# Mutating a minibinder against a Synechococcales STAS domain-containing protein

Target, a STAS domain-containing protein from Synechococcales: MALKISIADTRPGTKTVALDGRLDSESAEELDRRLEELWQCPFEVLVLDLERLSYISSLGLRSLFRAQKEMGRRQGESLFLKPQPTVRKVFDIAMAVDLASVFASPQELDAYLDSMQSKVAGEADAMP

Starting minibinder: SNEDYIRILRIAIAGVEGYMEDLREIIANSSSEEERRNARRFLAWAIRLRAYLRRELRRAEAAQ

A model of the two together, with the target as the first chain:
Amino acid sequence: MALKISIADTRPGTKTVALDGRLDSESAEELDRRLEELWQCPFEVLVLDLERLSYISSLGLRSLFRAQKEMGRRQGESLFLKPQPTVRKVFDIAMAVDLASVFASPQELDAYLDSMQSKVAGEADAMP
Amino acid sequence: SNEDYIRILRIAIAGVEGYMEDLREIIANSSSEEERRNARRFLAWAIRLRAYLRRELRRAEAAQ
């Protein structure tokens, strides 16, 4: 199996999508299908857990661009957890993600989310 | 290596170009004004990114 995709509710309002294997042309299509189902659910934060992702193709990168756009439409966030060095290089070169949205550990990710939730709770929802 | 850099640039360019196709389809076909506006924002960004990546590719190829 080229890619195993696991989806979990890790925190209120957060969906974590773990990618295990290779995100190639065939598995990118499968990822797109799984994400399309996910878009039917309300949530504000998409976490892509890349710890076990060893390879990303151009079609895989295209899928991640689509996910970022959808999360932008929701005024939510796309966050990336533990990309391996080769995948990280693709992100760095493609400028596909803000480096502030890439986290080296679940603890850093949780600290960021705690900060954002505290900020939202202390401010009006319509924060431009 | 420079060869690895060129390979990664080609992956990134192809990904951005595919995304531009998605965005153009949304702009042409979506009935939602908000969706079309959002797609135009991302298309403008993608055009600039593609231009940057293509310049980097030309530089990397010239250095071989």

All structures and outcomes here were computed by structure prediction, and none was measured in an assay.

## 1. Val16Lys/Tyr19Gln

Swapping in Val16Lys/Tyr19Gln gave a much weaker predicted binder than the template, the best design so far and at this point the starting sequence. Both positions lay on the binder's first helix, where Val16 had rested against target Phe65 and Tyr19 against target Phe65, Arg66 and Lys69. The variant could not be placed reliably on the target. A lysine beside an aromatic ring on a basic surface was a plausible liability, but its effect could not be separated from that of the glutamine. The template was kept.

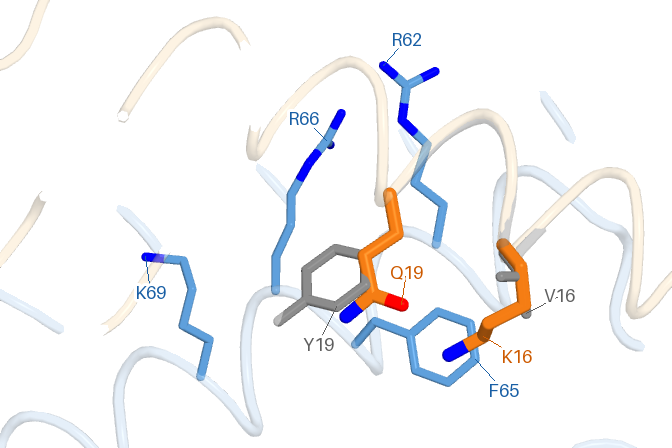
Val16Lys/Tyr19Gln laid onto the template's pose near target Arg62, Phe65, Arg66 and Lys69, with old side chains gray, new ones orange and target residues blue. The close-ups each come from a single predicted structure, whose polar contacts are dashed; the text goes by what most predictions agree on, which may be fewer bonds.

## 2. Ile8Gly

Applied to the template, Ile8Gly strongly disfavored predicted binding. Binder Ile8, on the first helix, had nestled against target Lys89, Val90 and Ile93, and without it no dependable complex emerged. Glycine offers no side chain to bury and tends to loosen helices, so the mutation probably removed a hydrophobic anchor and weakened its support. It was discarded.

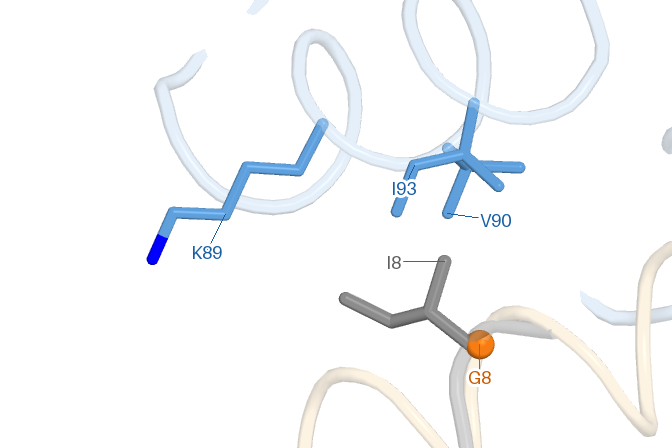
Ile8Gly laid onto the template's pose beside target Lys89, Val90 and Ile93.

## 3. Glu21Arg/Leu53Ile

Following Glu21Arg/Leu53Ile, the binder was predicted to bind more weakly. Binder Glu21 had formed a salt bridge with target Arg62, whereas Arg21 found no lasting partner, as might be expected of like charges. On the second helix, Ile53 kept the contact Leu53 had made with target Ile93.

The pose also shifted. Binder Ile11 and Trp45 reached target Ser57 and Val97, respectively, while binder Tyr5 and Ile8 left target Ile93 and binder Ala12 left target Ala94. Either mutation could have contributed, and neither was kept.

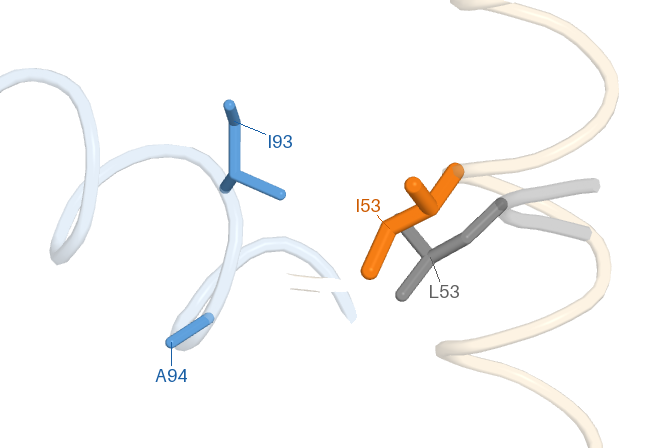
Leu53Ile beside target Ile93 and Ala94.

## 4. Asn38Lys/Phe42Leu

Asn38Lys/Phe42Leu appeared to have essentially no effect on predicted binding. On the binder's second helix, Asn38 had only grazed target Lys69 and Arg73, and Lys38 made no consistent contact. Leu42 lay against target Lys69, as Phe42 had, and also reached target Met127. The aromatic ring at position 42 therefore seemed dispensable, but with nothing gained the template stayed unchanged.

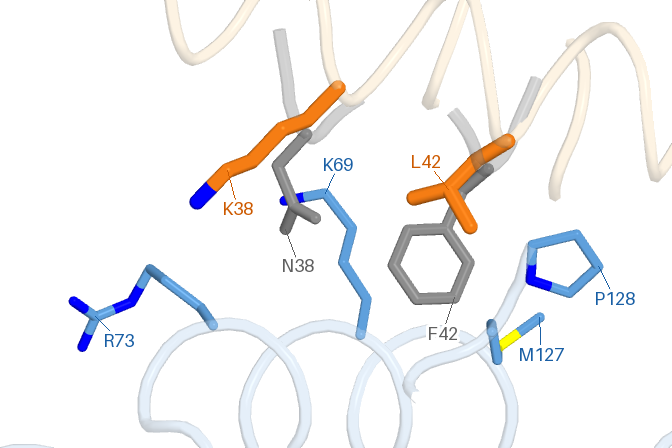
Asn38Lys/Phe42Leu with target Lys69, Arg73, Met127 and Pro128.

## 5. Ala12Ser/Tyr19Phe

When Ala12Ser/Tyr19Phe was introduced into the template, predicted binding declined sharply. Binder Ala12 had sat against target Ala94, and Tyr19 along target Phe65, Arg66 and Lys69. The variant had no trustworthy pose. Both changes were small, adding a hydroxyl at position 12 and removing one at 19. A polar group in a close nonpolar contact may have been costly, although the pair left the cause open. Both were dropped.

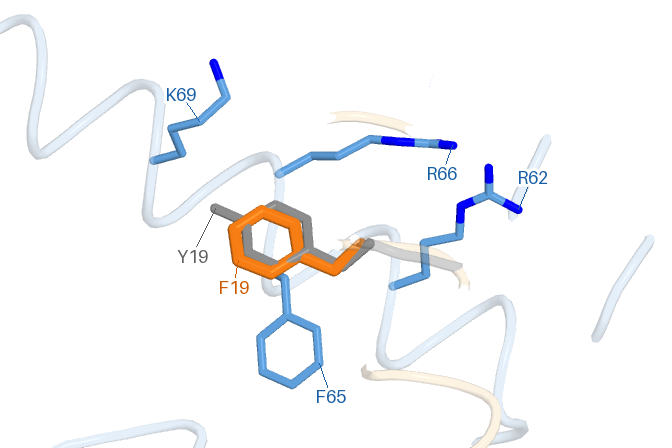
Tyr19Phe laid onto the template's pose near target Arg62, Phe65, Arg66 and Lys69.

## 6. Ile8Asn/Leu23Ile

For variant Ile8Asn/Leu23Ile, predicted affinity fell far below the template's. The binder's contacts from Ile8 to target Lys89, Val90 and Ile93, and from Leu23 to target Lys69, gave way to an uncertain placement. Polar asparagine was probably a poor substitute on that largely hydrophobic patch, in line with the glycine result. The branching of isoleucine close to the backbone may also have mattered at position 23. The variant was set aside.

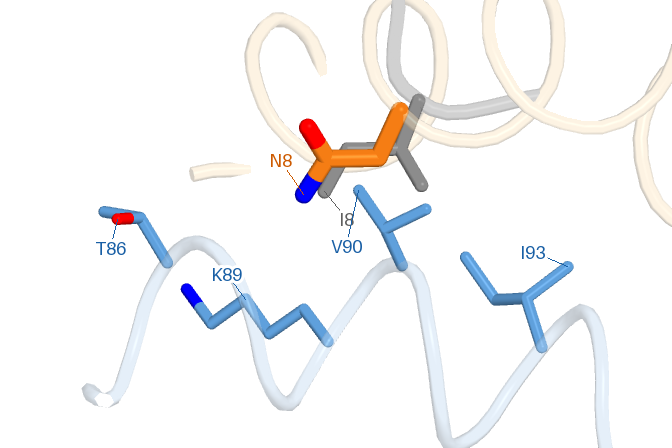
Ile8Asn beside target Thr86, Lys89, Val90 and Ile93.

## 7. Tyr5Glu

With Tyr5Glu swapped in, the design ended up a weaker predicted binder. Tyr5, near the start of the binder's first helix, had covered target Ile93, and the glutamate variant did not settle into a reliable complex. In this template, the smaller, charged side chain apparently left that hydrophobic residue less well shielded. Tyr5 remained in place.

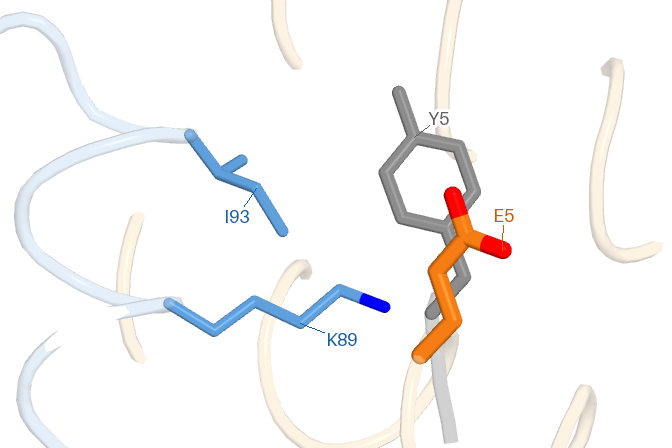
Tyr5Glu beside target Lys89 and Ile93.

## 8. Ala14Gln/Asn38Glu

Applying Ala14Gln/Asn38Glu heavily disfavored binding in the prediction. Binder Ala14 had only brushed target Ser58, and Asn38 had been similarly marginal at target Lys69 and Arg73, yet the variant lacked a credible pose. Those light contacts did not explain so large a loss. Glutamate should have suited its basic neighbors, and crowding by the longer glutamine was only a guess. Neither mutation was retained.

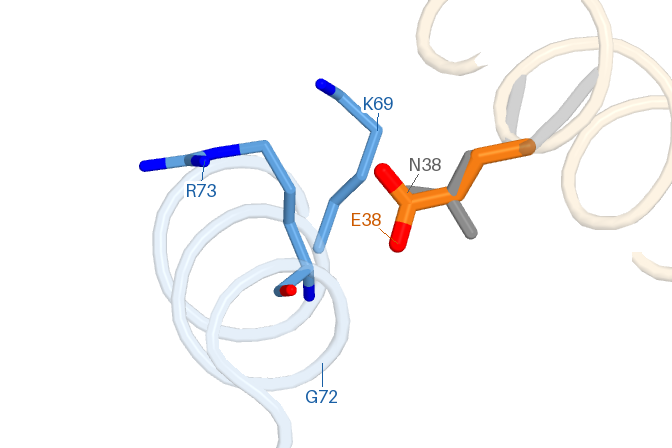
Asn38Glu laid onto the template's pose near target Lys69, Gly72 and Arg73.

## 9. Ile8Gln/Asp22Tyr

After Ile8Gln/Asp22Tyr, the binder was expected to bind far more weakly. Binder Ile8 had supplied the nonpolar contact with target Lys89, Val90 and Ile93, while Asp22 had formed salt bridges with target Arg62 and Arg66. No convincing arrangement was found for the variant. Glutamine made the first site polar and tyrosine removed the charge from the second, so either could have been responsible. The template stood.

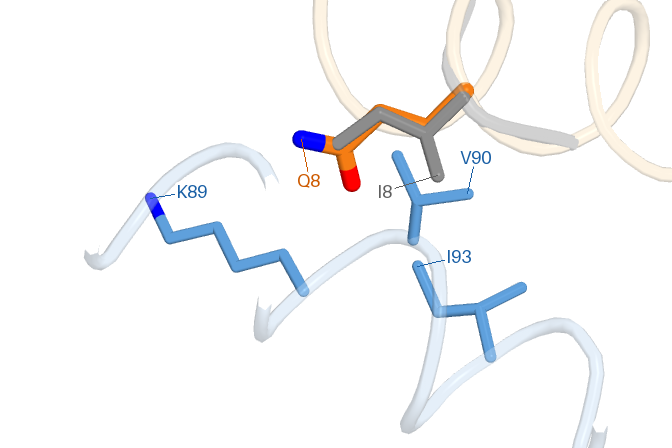
Ile8Gln laid onto the template's pose beside target Lys89, Val90 and Ile93.

## 10. Arg37Ala/Phe42Glu

Arg37Ala/Phe42Glu appeared to improve predicted binding. Both sites were on the binder's second helix. Position 37 had no persistent target contact before or after, and Glu42 gave up the contact of Phe42 with target Lys69 without forming a stable replacement, so direct contacts did not account for the gain. Together the mutations made the binder more negative, which may have suited the target's basic face. This variant became the template.

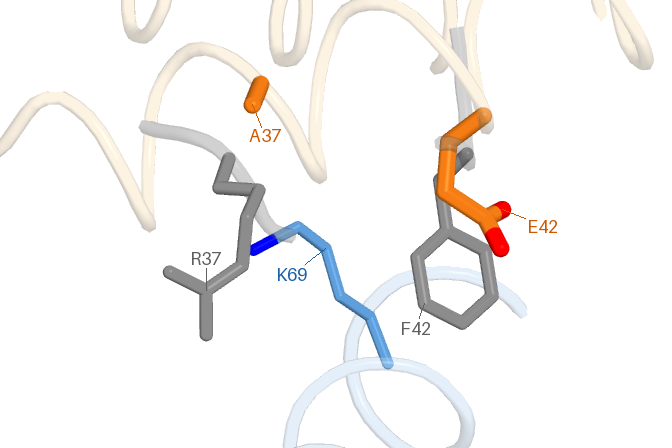
Arg37Ala/Phe42Glu with target Lys69.

## 11. Arg7Phe/Leu49Phe

When Arg7Phe/Leu49Phe entered the new template, modelled binding dropped steeply. Binder Arg7 had made no regular contact with the target, while Leu49, on the second helix, had leaned on target Ala94. The variant's position on the target was unresolved. A rigid ring at 49 may have been too bulky, though losing the charge at 7 could also have hurt. The pair was rejected.

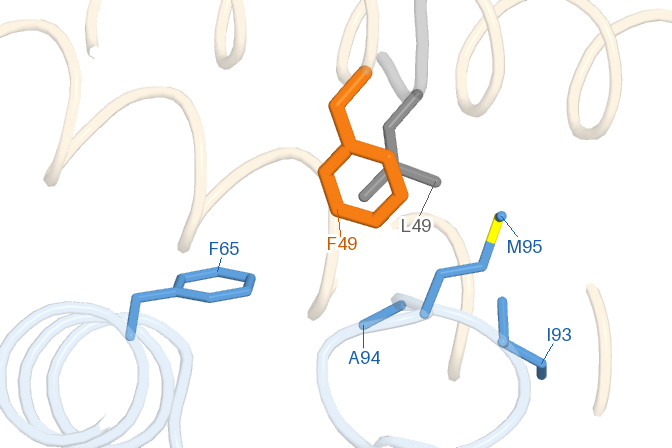
Leu49Phe among target Phe65, Ile93, Ala94 and Met95.

## 12. Tyr52Lys

Variant Tyr52Lys had a greatly decreased predicted affinity relative to the template. Binder Tyr52 had lain against target Met95 in the starting design but only skimmed target Ile93 in the current template. With lysine, no reliable pose was obtained. So faint a contact hardly explained the loss, although the ring may have sheltered the hydrophobic edge of the interface or supported the binder's own fold. Tyr52 was kept.

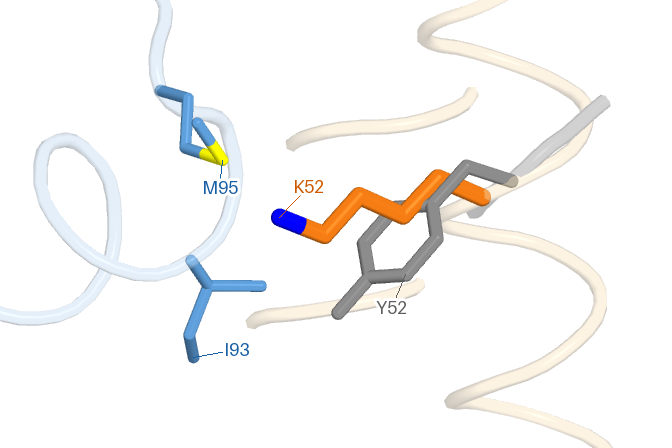
Tyr52Lys beside target Ile93 and Met95.

## 13. Ile8Gly/Glu56Arg

Swapping in Ile8Gly/Glu56Arg left a far weaker binder, according to the prediction. Glycine again removed the side chain that met target Lys89, Val90 and Ile93, while Glu56, late in the binder's second helix, had no sustained contact to lose. The complex became uncertain. Because Ile8Gly alone had been very damaging earlier, the result said little about Arg56. Neither change was carried forward.

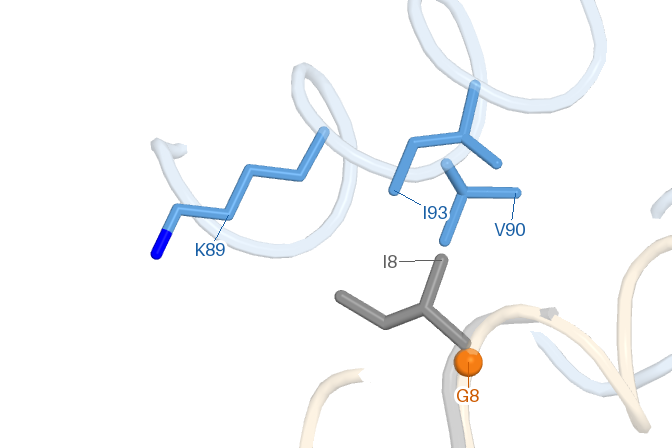
Ile8Gly laid onto the template's pose near target Lys89, Val90 and Ile93.

## 14. Ala12Leu

Applied to the template, Ala12Leu was computed to disfavor binding severely. The methyl group of binder Ala12 had fitted against target Ala94, and the leucine variant could not be docked with any certainty. Although leucine is also nonpolar, an alanine-to-alanine contact implies a close approach, probably with no room for a larger group. Ala12 stayed.

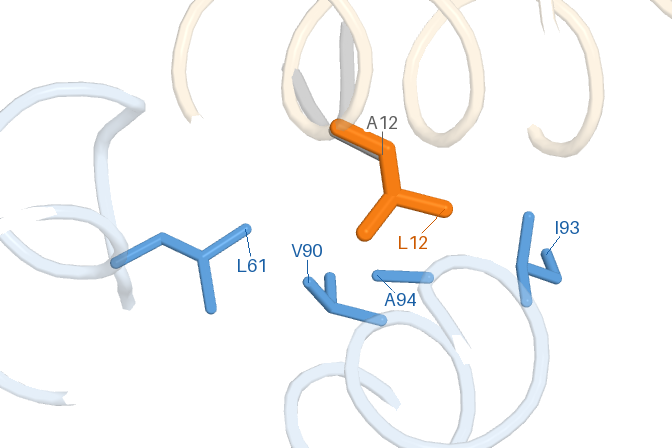
Ala12Leu laid onto the template's pose among target Leu61, Val90, Ile93 and Ala94.

## 15. Tyr5Glu/Glu56Arg

Following Tyr5Glu/Glu56Arg, the binder was predicted to bind more strongly. Binder Glu5 still touched target Ile93, as the tyrosine had. Arg56, unlike the glutamate it replaced, lay against Ile93 and hydrogen-bonded to its backbone. Elsewhere, binder Ile11 gained a contact with target Ser58, and binder Leu49 lost its contact with target Ala94.

Arginine's long stem and hydrogen-bond donors plausibly suited this spot. Tyr5Glu alone had hurt an earlier template, but Glu56Arg was never tested alone, so the gain could be assigned only to the pair in this background. Both entered the template.

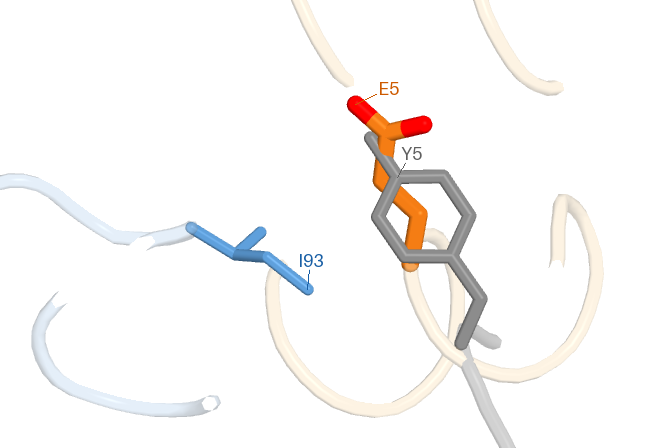
Tyr5Glu beside target Ile93.

## 16. Tyr19Arg

Tyr19Arg appeared to strengthen binding in the model. Binder Tyr19 had spanned target Phe65, Arg66 and Lys69, whereas Arg19 kept only Phe65. Target Arg62 gained a hydrogen bond from the backbone of binder Gly18 and a salt bridge with binder Glu21, both seen in the starting design, and binder Ile26 reached target Lys69. Binder Ile11 lost target Ser58, and binder Val16 and Trp45 lost target Phe65.

Arginine can lie favorably against an aromatic ring, and its flexibility may have let the helix settle closer to Arg62. The mutation was adopted into the template.

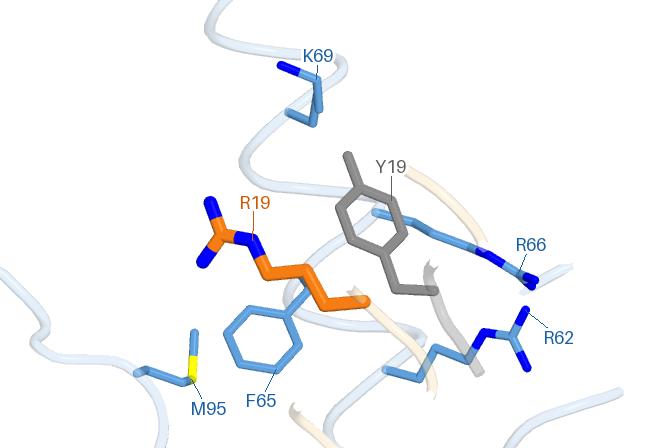
Tyr19Arg among target Arg62, Phe65, Arg66, Lys69 and Met95.

## 17. Gly18Ala

When Gly18Ala was introduced, predicted binding fell drastically. The backbone of binder Gly18 had been hydrogen-bonded to target Arg62, and the alanine variant yielded no well-defined complex. Alanine usually stabilizes a helix better than glycine, but here even a methyl group probably obstructed the arginine's approach to the backbone. Gly18 was retained.

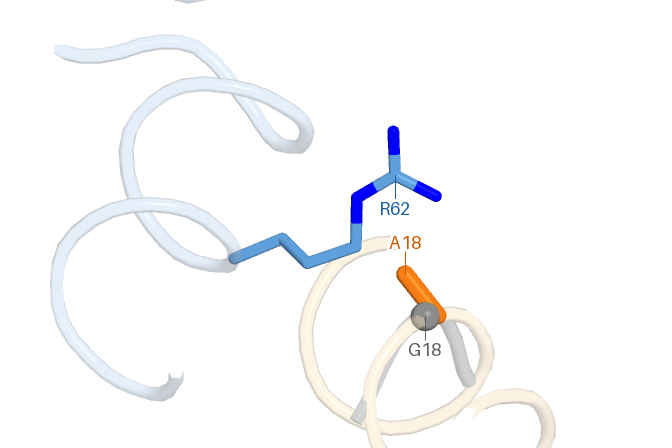
Gly18Ala beside target Arg62.

## 18. Ala12Tyr

For variant Ala12Tyr, computed affinity was far lower than the template's. A large aromatic side chain replaced the binder methyl group facing target Ala94, and no dependable pose remained. Together with the leucine result, this suggested a site too tight for bulk, whether aliphatic or aromatic. The template was left as it was.

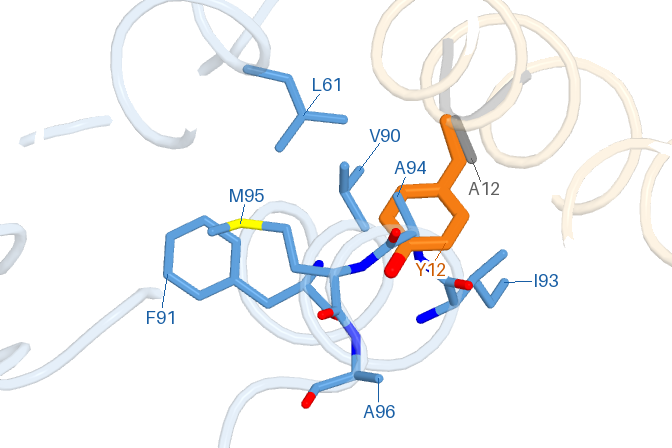
Ala12Tyr laid onto the template's pose among target Leu61, Val90, Phe91, Ile93, Ala94 and Met95.

## 19. Arg56Tyr

Swapping in Arg56Tyr produced a much weaker predicted binder. In this template, binder Arg56 made only glancing contact with target Ile93. Tyr56 lay against target Lys89 and Asp92 and hydrogen-bonded to Asp92, but did so in a different pose. Its new contacts presumably did not compensate for leaving the earlier arrangement, and the mutation was not kept.

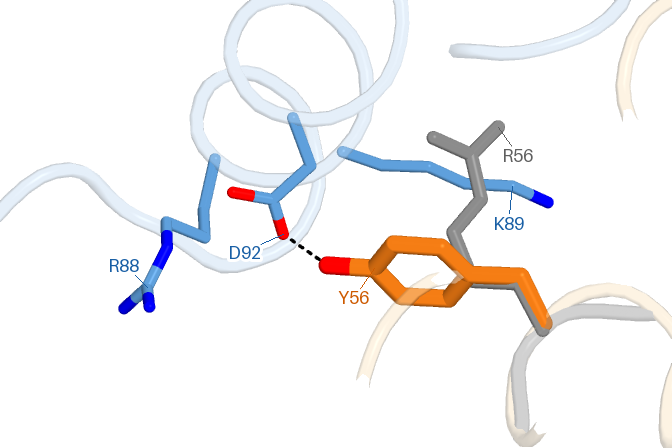
Arg56Tyr near target Arg88, Lys89 and Asp92, with the old binder laid onto the new pose.

## The final design and what the target favored

The best design was the template from variant 16, carrying Tyr5Glu/Tyr19Arg/Arg37Ala/Phe42Glu/Glu56Arg. It was predicted to bind far better than the starting design, with a confidently modelled interface.

Final sequence: SNEDEIRILRIAIAGVEGRMEDLREIIANSSSEEERANARRELAWAIRLRAYLRRRLRRAEAAQ

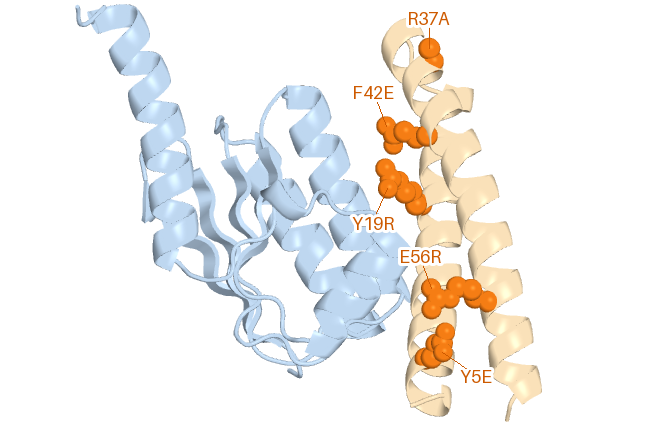
The whole final complex, with the target pale blue, the binder pale orange and side chains that differ from the start shown as orange spheres.

At one end of the interface, the predictions favored a close nonpolar fit. Binder Ile8 met target Lys89, Val90 and Ile93, binder Leu53 also lay on Ile93, binder Ala12 faced target Ala94, and binder Ile11 touched target Ser57. Position 8 appeared to need a substantial hydrophobic side chain and position 12 a very small one. Arginine at 56, adopted along with Glu5, was preferred to tyrosine.

Along the target's basic helix, the predictions favored acidic partners. Binder Glu21 paired with target Arg62, and binder Asp22 with Arg62 and Arg66. In the final model, binder Glu35 also formed a salt bridge with target Arg73, and Glu42 with target Lys69, which binder Ile26 flanked. Gly18 left the binder's backbone open to Arg62, while Arg19 against target Phe65 was a favored exception to the acidic pattern.

The clearest changes to avoid were glycine at binder position 8, bulk at 12, even a methyl group at 18, lysine at 52 and tyrosine at 56. Polar residues at 8 and loss of the acids at 21 or 22 also looked unfavorable in the predictions, though these were tested only alongside other mutations.